# Tuning a nanobody against a Bacteroidota polyketide cyclase / dehydrase and lipid transport protein

Target sequence: MAKPLEIVSKITKNNCMDSQLYAFVSDFRNFAAMVPEEHRDKAQFSEHSVTIQVMQSIQVSLQIIEEEPYKLIKLGSEQSKEFCIWIQLKQVAPYDTRIRITLHAEIPMMAKMFAKGKLQTFVDGFADALAQIPVYAFQGNNLN

Starting nanobody: EVQLVESGGGLVQAGGSLRLSCVASGITVGSAFMAWYRQPPGNERDWVATIWDDKEHYADSVKGRFTVSRDNAKNTLYLQMNSLEPEDTATYYCWDKRNAIWGQGTLVTVSS

Predicted structure:
């Protein structure tokens, strides 16, 4: 059995507090506006879950399975461990929160070779998107 | 005011069982995203289990031995812990995501 494919994003930065970024990313409905228009019909979001059309006949459904407040949100499939995604946040100073995305895919070797580059682009793009969330997008989050 | 109060901890021998309770006020347990965590002595707090919308997820270290559940009439979240091991020794906390509120914790000690 081949080892799971592991893809780790570059580290990016948002000039916010970890509590602000965590509140944003822990409600997946906030991601709907971040999906490029040409891809919006390929992803559906709920408060704690997402369904993504990866290929014409392949759909991945993930849900939040674990959280460490302000530090970590882990997504996974309830039925299998085919895909797991970690959104890791680390505040290193006031208004300086670092971001890293890790993805594990337990998929057949042929699919792994096909998907690796696309998955790397995805996790790096995800990390970039989180880094680019503007301050006004954090207003209205309920972190009381 | 939202409050969570854990109870049911204690001393138990390895292989034994305990059921922890988390009584909530100020929220409706049946519709909440809630979780159990534990903090072993001298260590960081670790995730144990999550329950939301009747979906349950478990840390690998407890899967098959622990069961999270709730009783909506009593507004209470439960953690049934079976086949306890010394490594399960910790203070156990319940957590309500929406309000970011923790309980005070209940200590579980598992002896050899």
């Amino acid at each position: 059995m081949a080892k799971p494919l592991e893809i780790v994003s570059k580290i990016t930065k948002n000039n916010c507090m970890d509590s602000q970024l965590y509140a944003f990313v822990s409600d997946f409905r906030n991601f709907a506006a971040m999906v490029p228009e040409e891809h919006r019909d390929k992803a559906q979001f709920s408060e704690h879950s997402v369904t993504i059309q990866v290929m014409q006949s392949i759909q991945v459904s993930l849900q939040i399975i674990e959280e460490e407040p302000y530090k970590l949100i882990k997504l996974g499939s309830e039925q299998s461990k085919e895909f797991c995604i970690w959104i890791q946040l680390k505040q290193v100073a006031p208004y300086d929160t670092r971001i890293r995305i890790t993805l594990h895919a337990e998929i057949p070797m042929m699919a792994k070779m096909f998907a690796k580059g696309k998955l790397q682009t995805f996790v790096d793009g995800f990390a970039d998107a989180l880094a680019q969330i503007p301050v006004y997008a954090f207003q209205g989050n309920n972190l009381n | 005011e939202v409050q969570l109060v854990e109870s049911g901890g204690g001393l138990v021998q390895a292989g034994g069982s305990l059921r922890l309770s988390c009584v909530a006020s100020g929220i409706t347990v049946g519709s909440a995203f809630m979780a159990w965590y534990r903090q072993p002595p001298g260590n960081e707090r670790d995730w144990v289990a999550t329950i939301w919308d009747d979906k349950e997820h478990y840390a690998d270290s407890v899967k098959g031995r622990f069961t999270v559940s709730r009783d909506n009439a009593k507004n209470t979240l439960y953690l049934q812990m079976n086949s306890l091991e010394p490594e399960d020794t910790a203070t156990y906390y319940c957590w309500d995501k929406r309000n970011a509120i923790w309980g005070q914790g209940t200590l579980v000690t598992v002896s050899s």

The target site comprised helical residues Y22, S26 and R29, strand residues S49 and Q63 through E67, and loop residues E47, H48, P69 and E78. Numbering runs sequentially along each chain, with no antibody scheme.

All structures and binding effects here are model predictions, and none was measured in an experiment. Each candidate was built on, and compared with, the best design so far, called the incumbent. Changes always refer to the nanobody.

## 1. W52L

W52, in CDR2, rested against target H48. Leucine was predicted to be deleterious. No reliable binding pose emerged, perhaps because a smaller aliphatic side chain covers histidine less well than a broad ring.

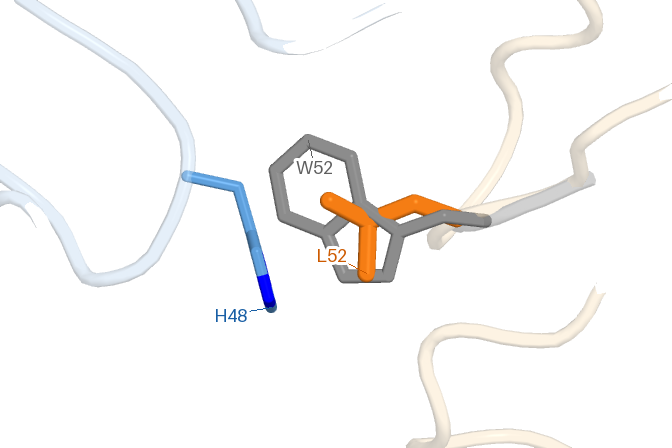
W52L beside target H48, with the old side chain gray, the new one orange and target residues blue. Here and below, any dashes link polar atoms that lie close in one sampled model; a bond that most other predictions lack is treated as absent in the text.

## 2. F33K/E56R

F33, in CDR1, lay against target H48 and I64, while CDR2's E56 had no stable contact. Predicted binding was greatly reduced, with no convincing complex. Placing a charge against hydrophobic I64 is a plausible cause, though E56R may have contributed.

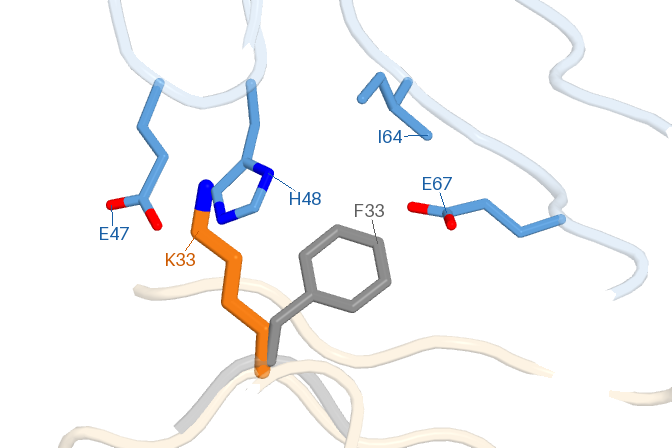
F33K overlaid on the incumbent's pose, with target E47, H48, I64 and E67.

## 3. K97D

K97, in CDR3, nestled among three target residues, hydrogen-bonding to H48 and the S26 backbone and forming a salt bridge with E67. Aspartate was predicted to be severely damaging. The pose became uncertain, probably because this short acid cannot donate those hydrogen bonds and would repel E67.

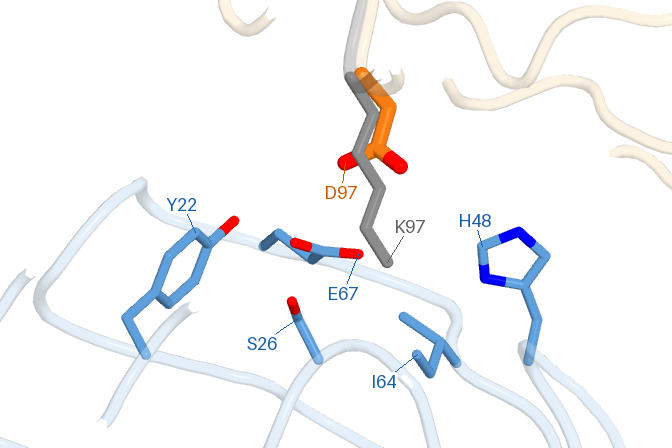
K97D overlaid on the incumbent's pose, with target S26, H48 and E67.

## 4. H57I/K97Y

H57, in CDR2, hydrogen-bonded to target Q63 and touched I65 and E78, while K97 engaged target S26, H48 and E67. This candidate was expected to be a much weaker binder and could not be placed confidently. Both changes removed polar interactions, so either could be responsible.

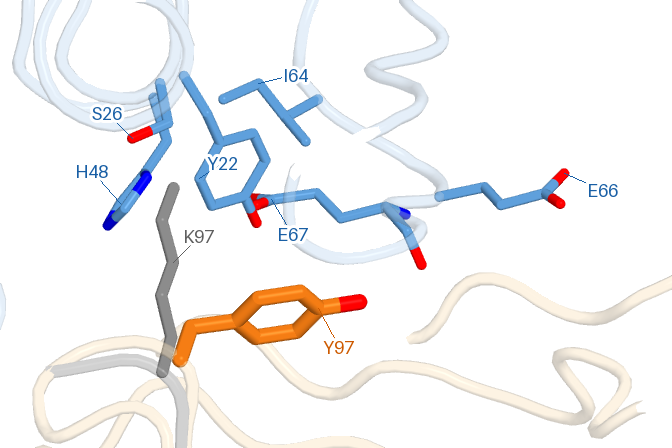
K97Y overlaid on the incumbent's pose, with target Y22, S26, H48 and E67.

## 5. T28D/N99S

Neither T28 in CDR1 nor N99 in CDR3 touched the target consistently. The pair was predicted to be beneficial, and both changes entered the incumbent. The new residues made no lasting contacts either, so the interface does not explain the gain.

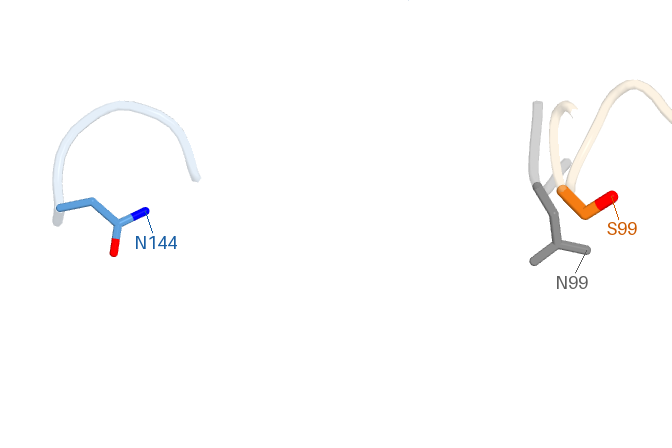
N99S, shown with target N144.

## 6. H57Y

H57 contacted target Q63, I65 and E78, with a hydrogen bond to Q63. Predicted binding was reduced. Tyrosine kept only the I65 contact. Elsewhere, nanobody R45 gained a salt bridge with target E68, and nanobody R98 no longer sat near the like charge of target R29. Losing Q63 and E78 apparently outweighed both.

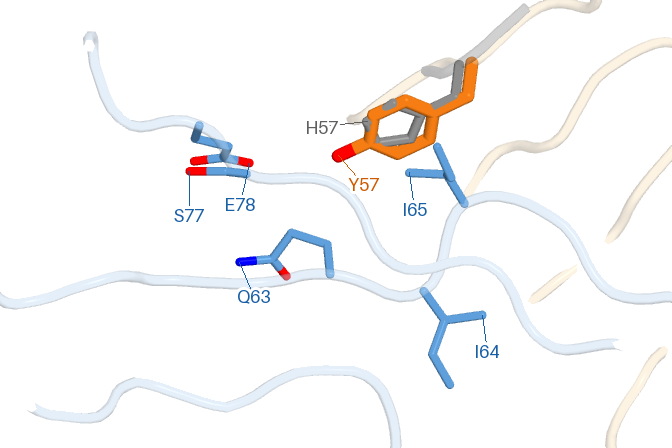
H57Y with target Q63, I65 and E78.

## 7. T50I/H57S

T50, in CDR2, hydrogen-bonded to the backbone of target I65, beside H57's contacts with Q63, I65 and E78. The combination was predicted to be highly deleterious and gave no dependable pose. Isoleucine lacks threonine's hydroxyl and serine has little reach, so both may have loosened the hold on this strand.

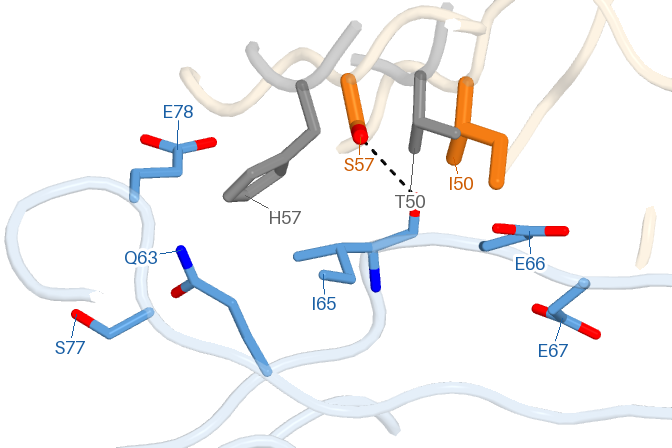
T50I/H57S with target Q63, I65, E66 and E78.

## 8. W95F

W95, in CDR3, leaned on target E67 and P69. Phenylalanine was expected to make a far weaker binder. The complex was no longer well defined, suggesting that this spot needs the larger indole surface and that aromaticity alone is insufficient.

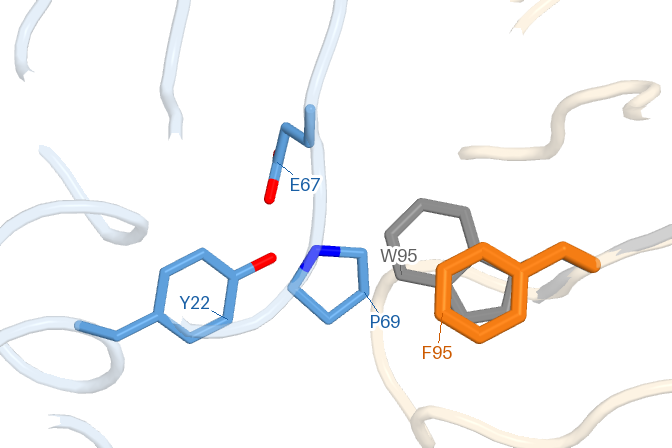
W95F overlaid on the incumbent's pose, with target Y22, E67 and P69.

## 9. F33N/W95S

F33 covered target H48 and I64, and W95 covered target E67 and P69. Predicted binding fell sharply, leaving no credible pose. Two small polar residues probably could not replace the packing of two rings.

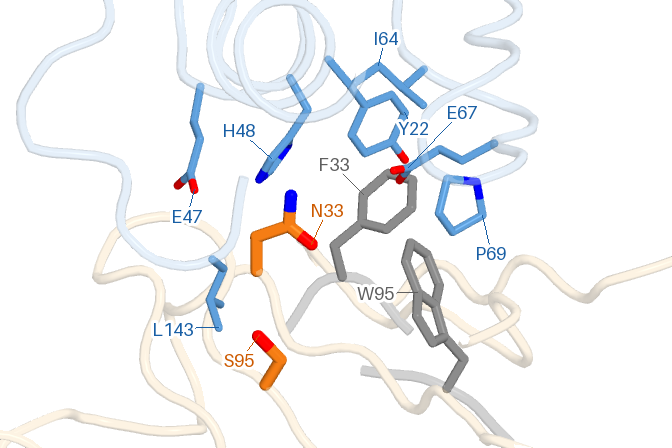
F33N/W95S with target H48, I64, E67 and P69.

## 10. F33Y

This change added one hydroxyl to the ring facing target H48 and I64. It was predicted to be very damaging, and the model settled on no clear arrangement. The hydroxyl may have lacked room or a hydrogen-bonding partner.

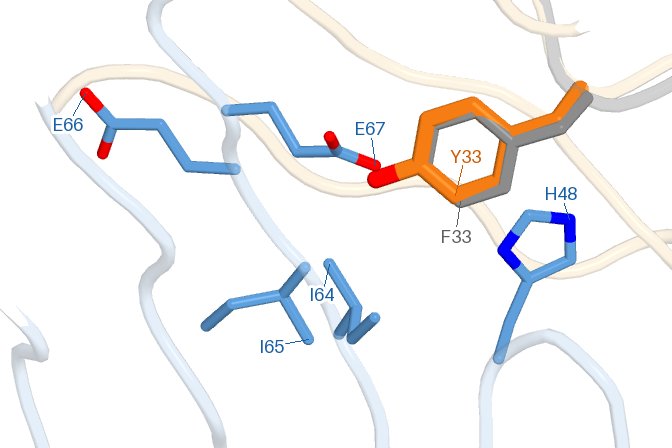
F33Y with target H48, I64 and E67.

## 11. K97R/R98Q

K97 bonded to target S26, H48 and E67. Its CDR3 neighbor R98 formed a salt bridge with target E47 while lying near positively charged R29. Predicted binding was much reduced, and the pose was unresolved. Arginine's bulkier tip may not fit lysine's niche, but losing the E47 bridge could also explain this.

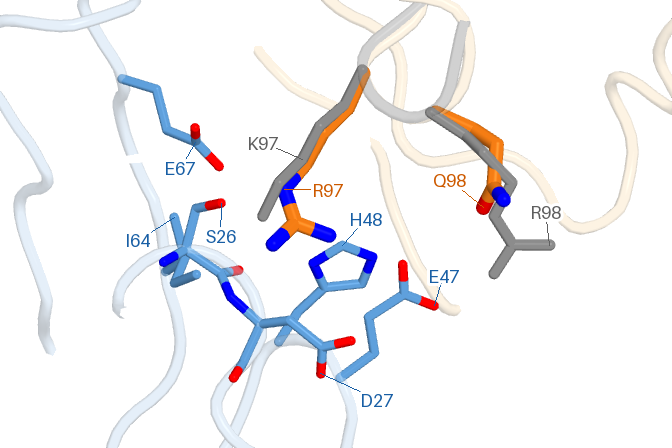
K97R/R98Q overlaid on the incumbent's pose, with target S26, E47, H48 and E67.

## 12. K55N

K55, in CDR2, lay against target E78. Asparagine was predicted to be advantageous and joined the incumbent. It touched and hydrogen-bonded to target Q63. Nanobody W47 also gained contact with target I65, and W52 with Q63, while H57 lost E78. The loop seems to have settled more closely along the strand.

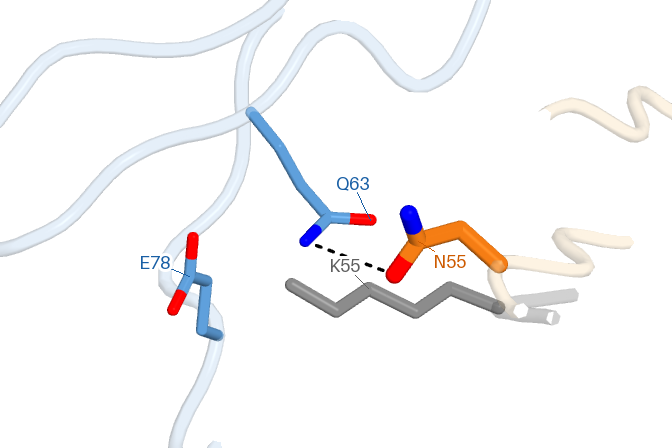
K55N with target Q63 and E78.

## 13. W52F/R98H

W52 now touched target H48 and Q63, and R98 paired with target E47. This candidate was expected to be a weaker binder. Phenylalanine preserved both contacts, but histidine only grazed E47. The lost salt bridge is a likely cause, although the smaller ring at 52 may also have mattered.

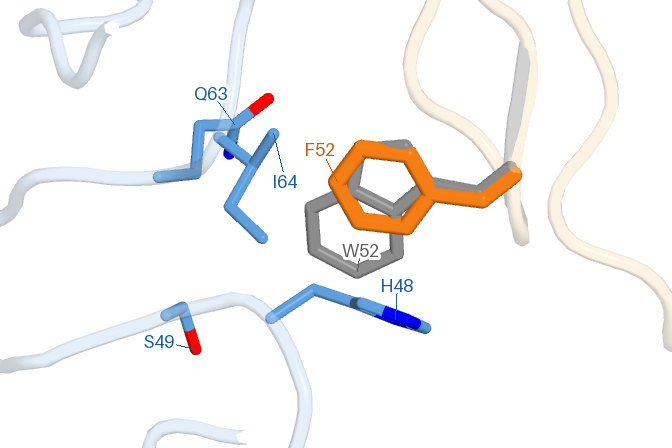
W52F with target H48, S49, Q63 and I64.

## 14. F33I/H57Y

F33 sat against target H48 and I64, while H57 touched target I65 and hydrogen-bonded to Q63. The pair was predicted to be strongly deleterious, with no trustworthy pose. H57Y alone had kept a pose earlier, which casts suspicion on the branched isoleucine at 33.

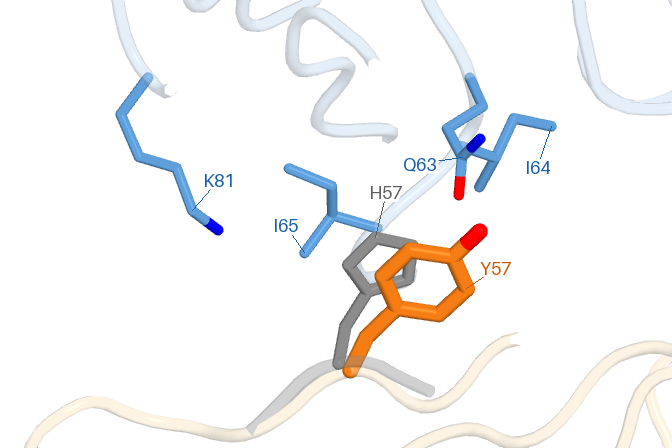
H57Y overlaid on the incumbent's pose, with target Q63, I65 and K81.

## 15. F33L/R98F

F33 contacted target H48 and I64, and R98 bridged to target E47. Predicted binding dropped steeply, and the nanobody's placement was unclear. Losing a flat ring, a charge pair or both could account for it.

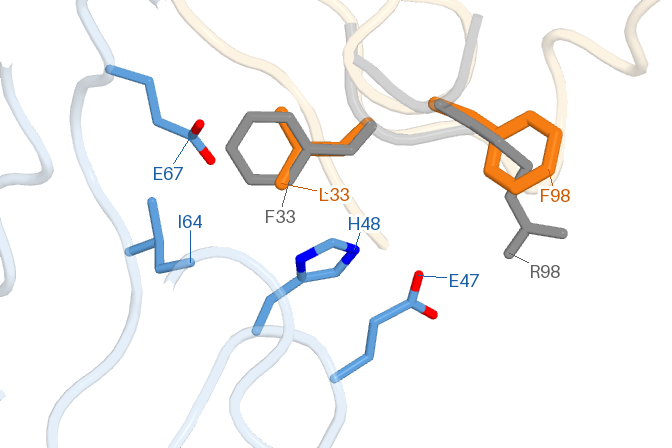
F33L/R98F overlaid on the incumbent's pose, with target E47, H48 and I64.

## 16. H57R/K97V

H57 met target Q63 and I65, and K97 reached target S26, H48 and E67. A much weaker binder was expected, and no firm pose was found. Valine cannot supply lysine's polar bonds, which probably mattered, though H57R was not tested separately.

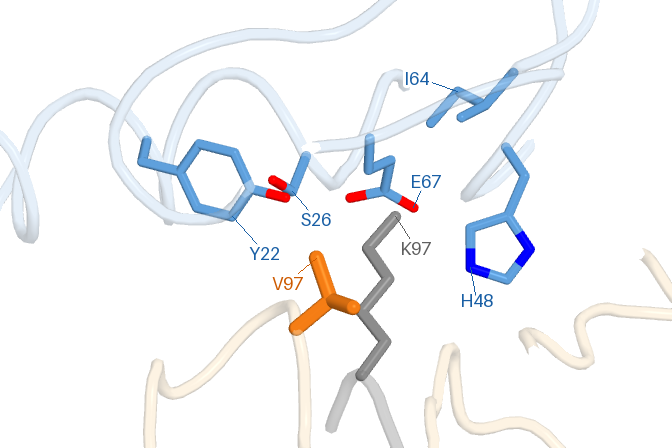
K97V with target S26, H48, I64 and E67.

## 17. N55R/H57Y

N55 and H57 both hydrogen-bonded to target Q63, and H57 also touched I65. Predicted binding was improved, and both changes were kept. R55 lay along target Q63 and formed a salt bridge with E78. Y57 rested on target I65, which nanobody T50 now also packed against.

Both hydrogen bonds to Q63 were gone, so they were evidently replaceable. Arginine may have covered the Q63 and E78 contacts that tyrosine gave up in candidate 6, but N55R was never tested alone.

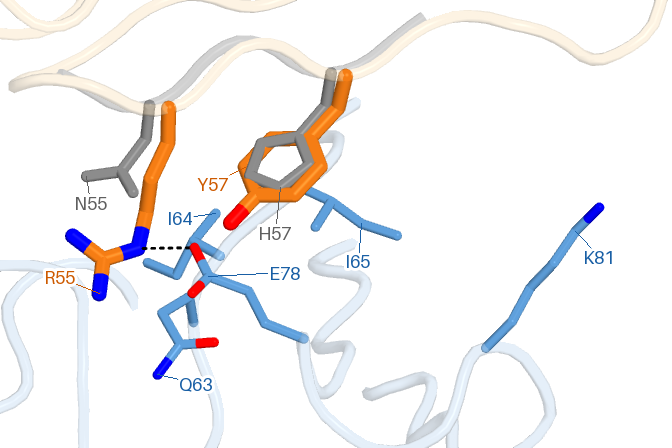
N55R/H57Y with target Q63, I65 and E78.

## The resulting design

Candidate 17 was the best overall, carrying T28D/K55R/H57Y/N99S relative to the start. It was expected to be a much stronger binder than the starting nanobody, and its interface was modelled with confidence.

Final sequence: EVQLVESGGGLVQAGGSLRLSCVASGIDVGSAFMAWYRQPPGNERDWVATIWDDREYYADSVKGRFTVSRDNAKNTLYLQMNSLEPEDTATYYCWDKRSAIWGQGTLVTVSS

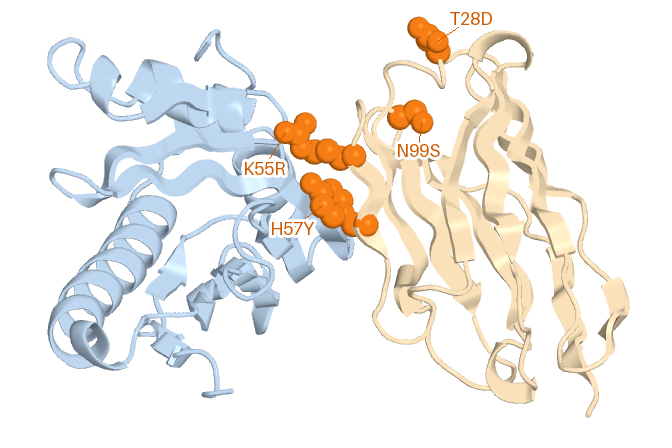
The final complex, with the target pale blue, the nanobody pale orange and side chains differing from the start as orange spheres.

## What this target wants

The predictions favor lysine at nanobody position 97 to engage target S26, H48 and E67, phenylalanine at 33 against H48 and I64, and tryptophan at 95 over E67 and P69. Every candidate altering one of these lost heavily, including the conservative single changes F33Y and W95F. Tryptophan at 52, beside target H48 and Q63, was also preferred.

Along the target strand, the best model retained hydrogen bonds from nanobody T50 and Y37 to the backbones of I65 and E67, with W47 covering I65 and E66. Of these, only T50 was varied, and never alone. At the edges, the predictions favor arginine at 98 for target E47, and arginine at 55 for target E78 together with tyrosine at 57 for I65.

They argue against shrinking the central rings, adding polarity at 33, placing an acid at 97, or introducing Y57 while 55 remains lysine.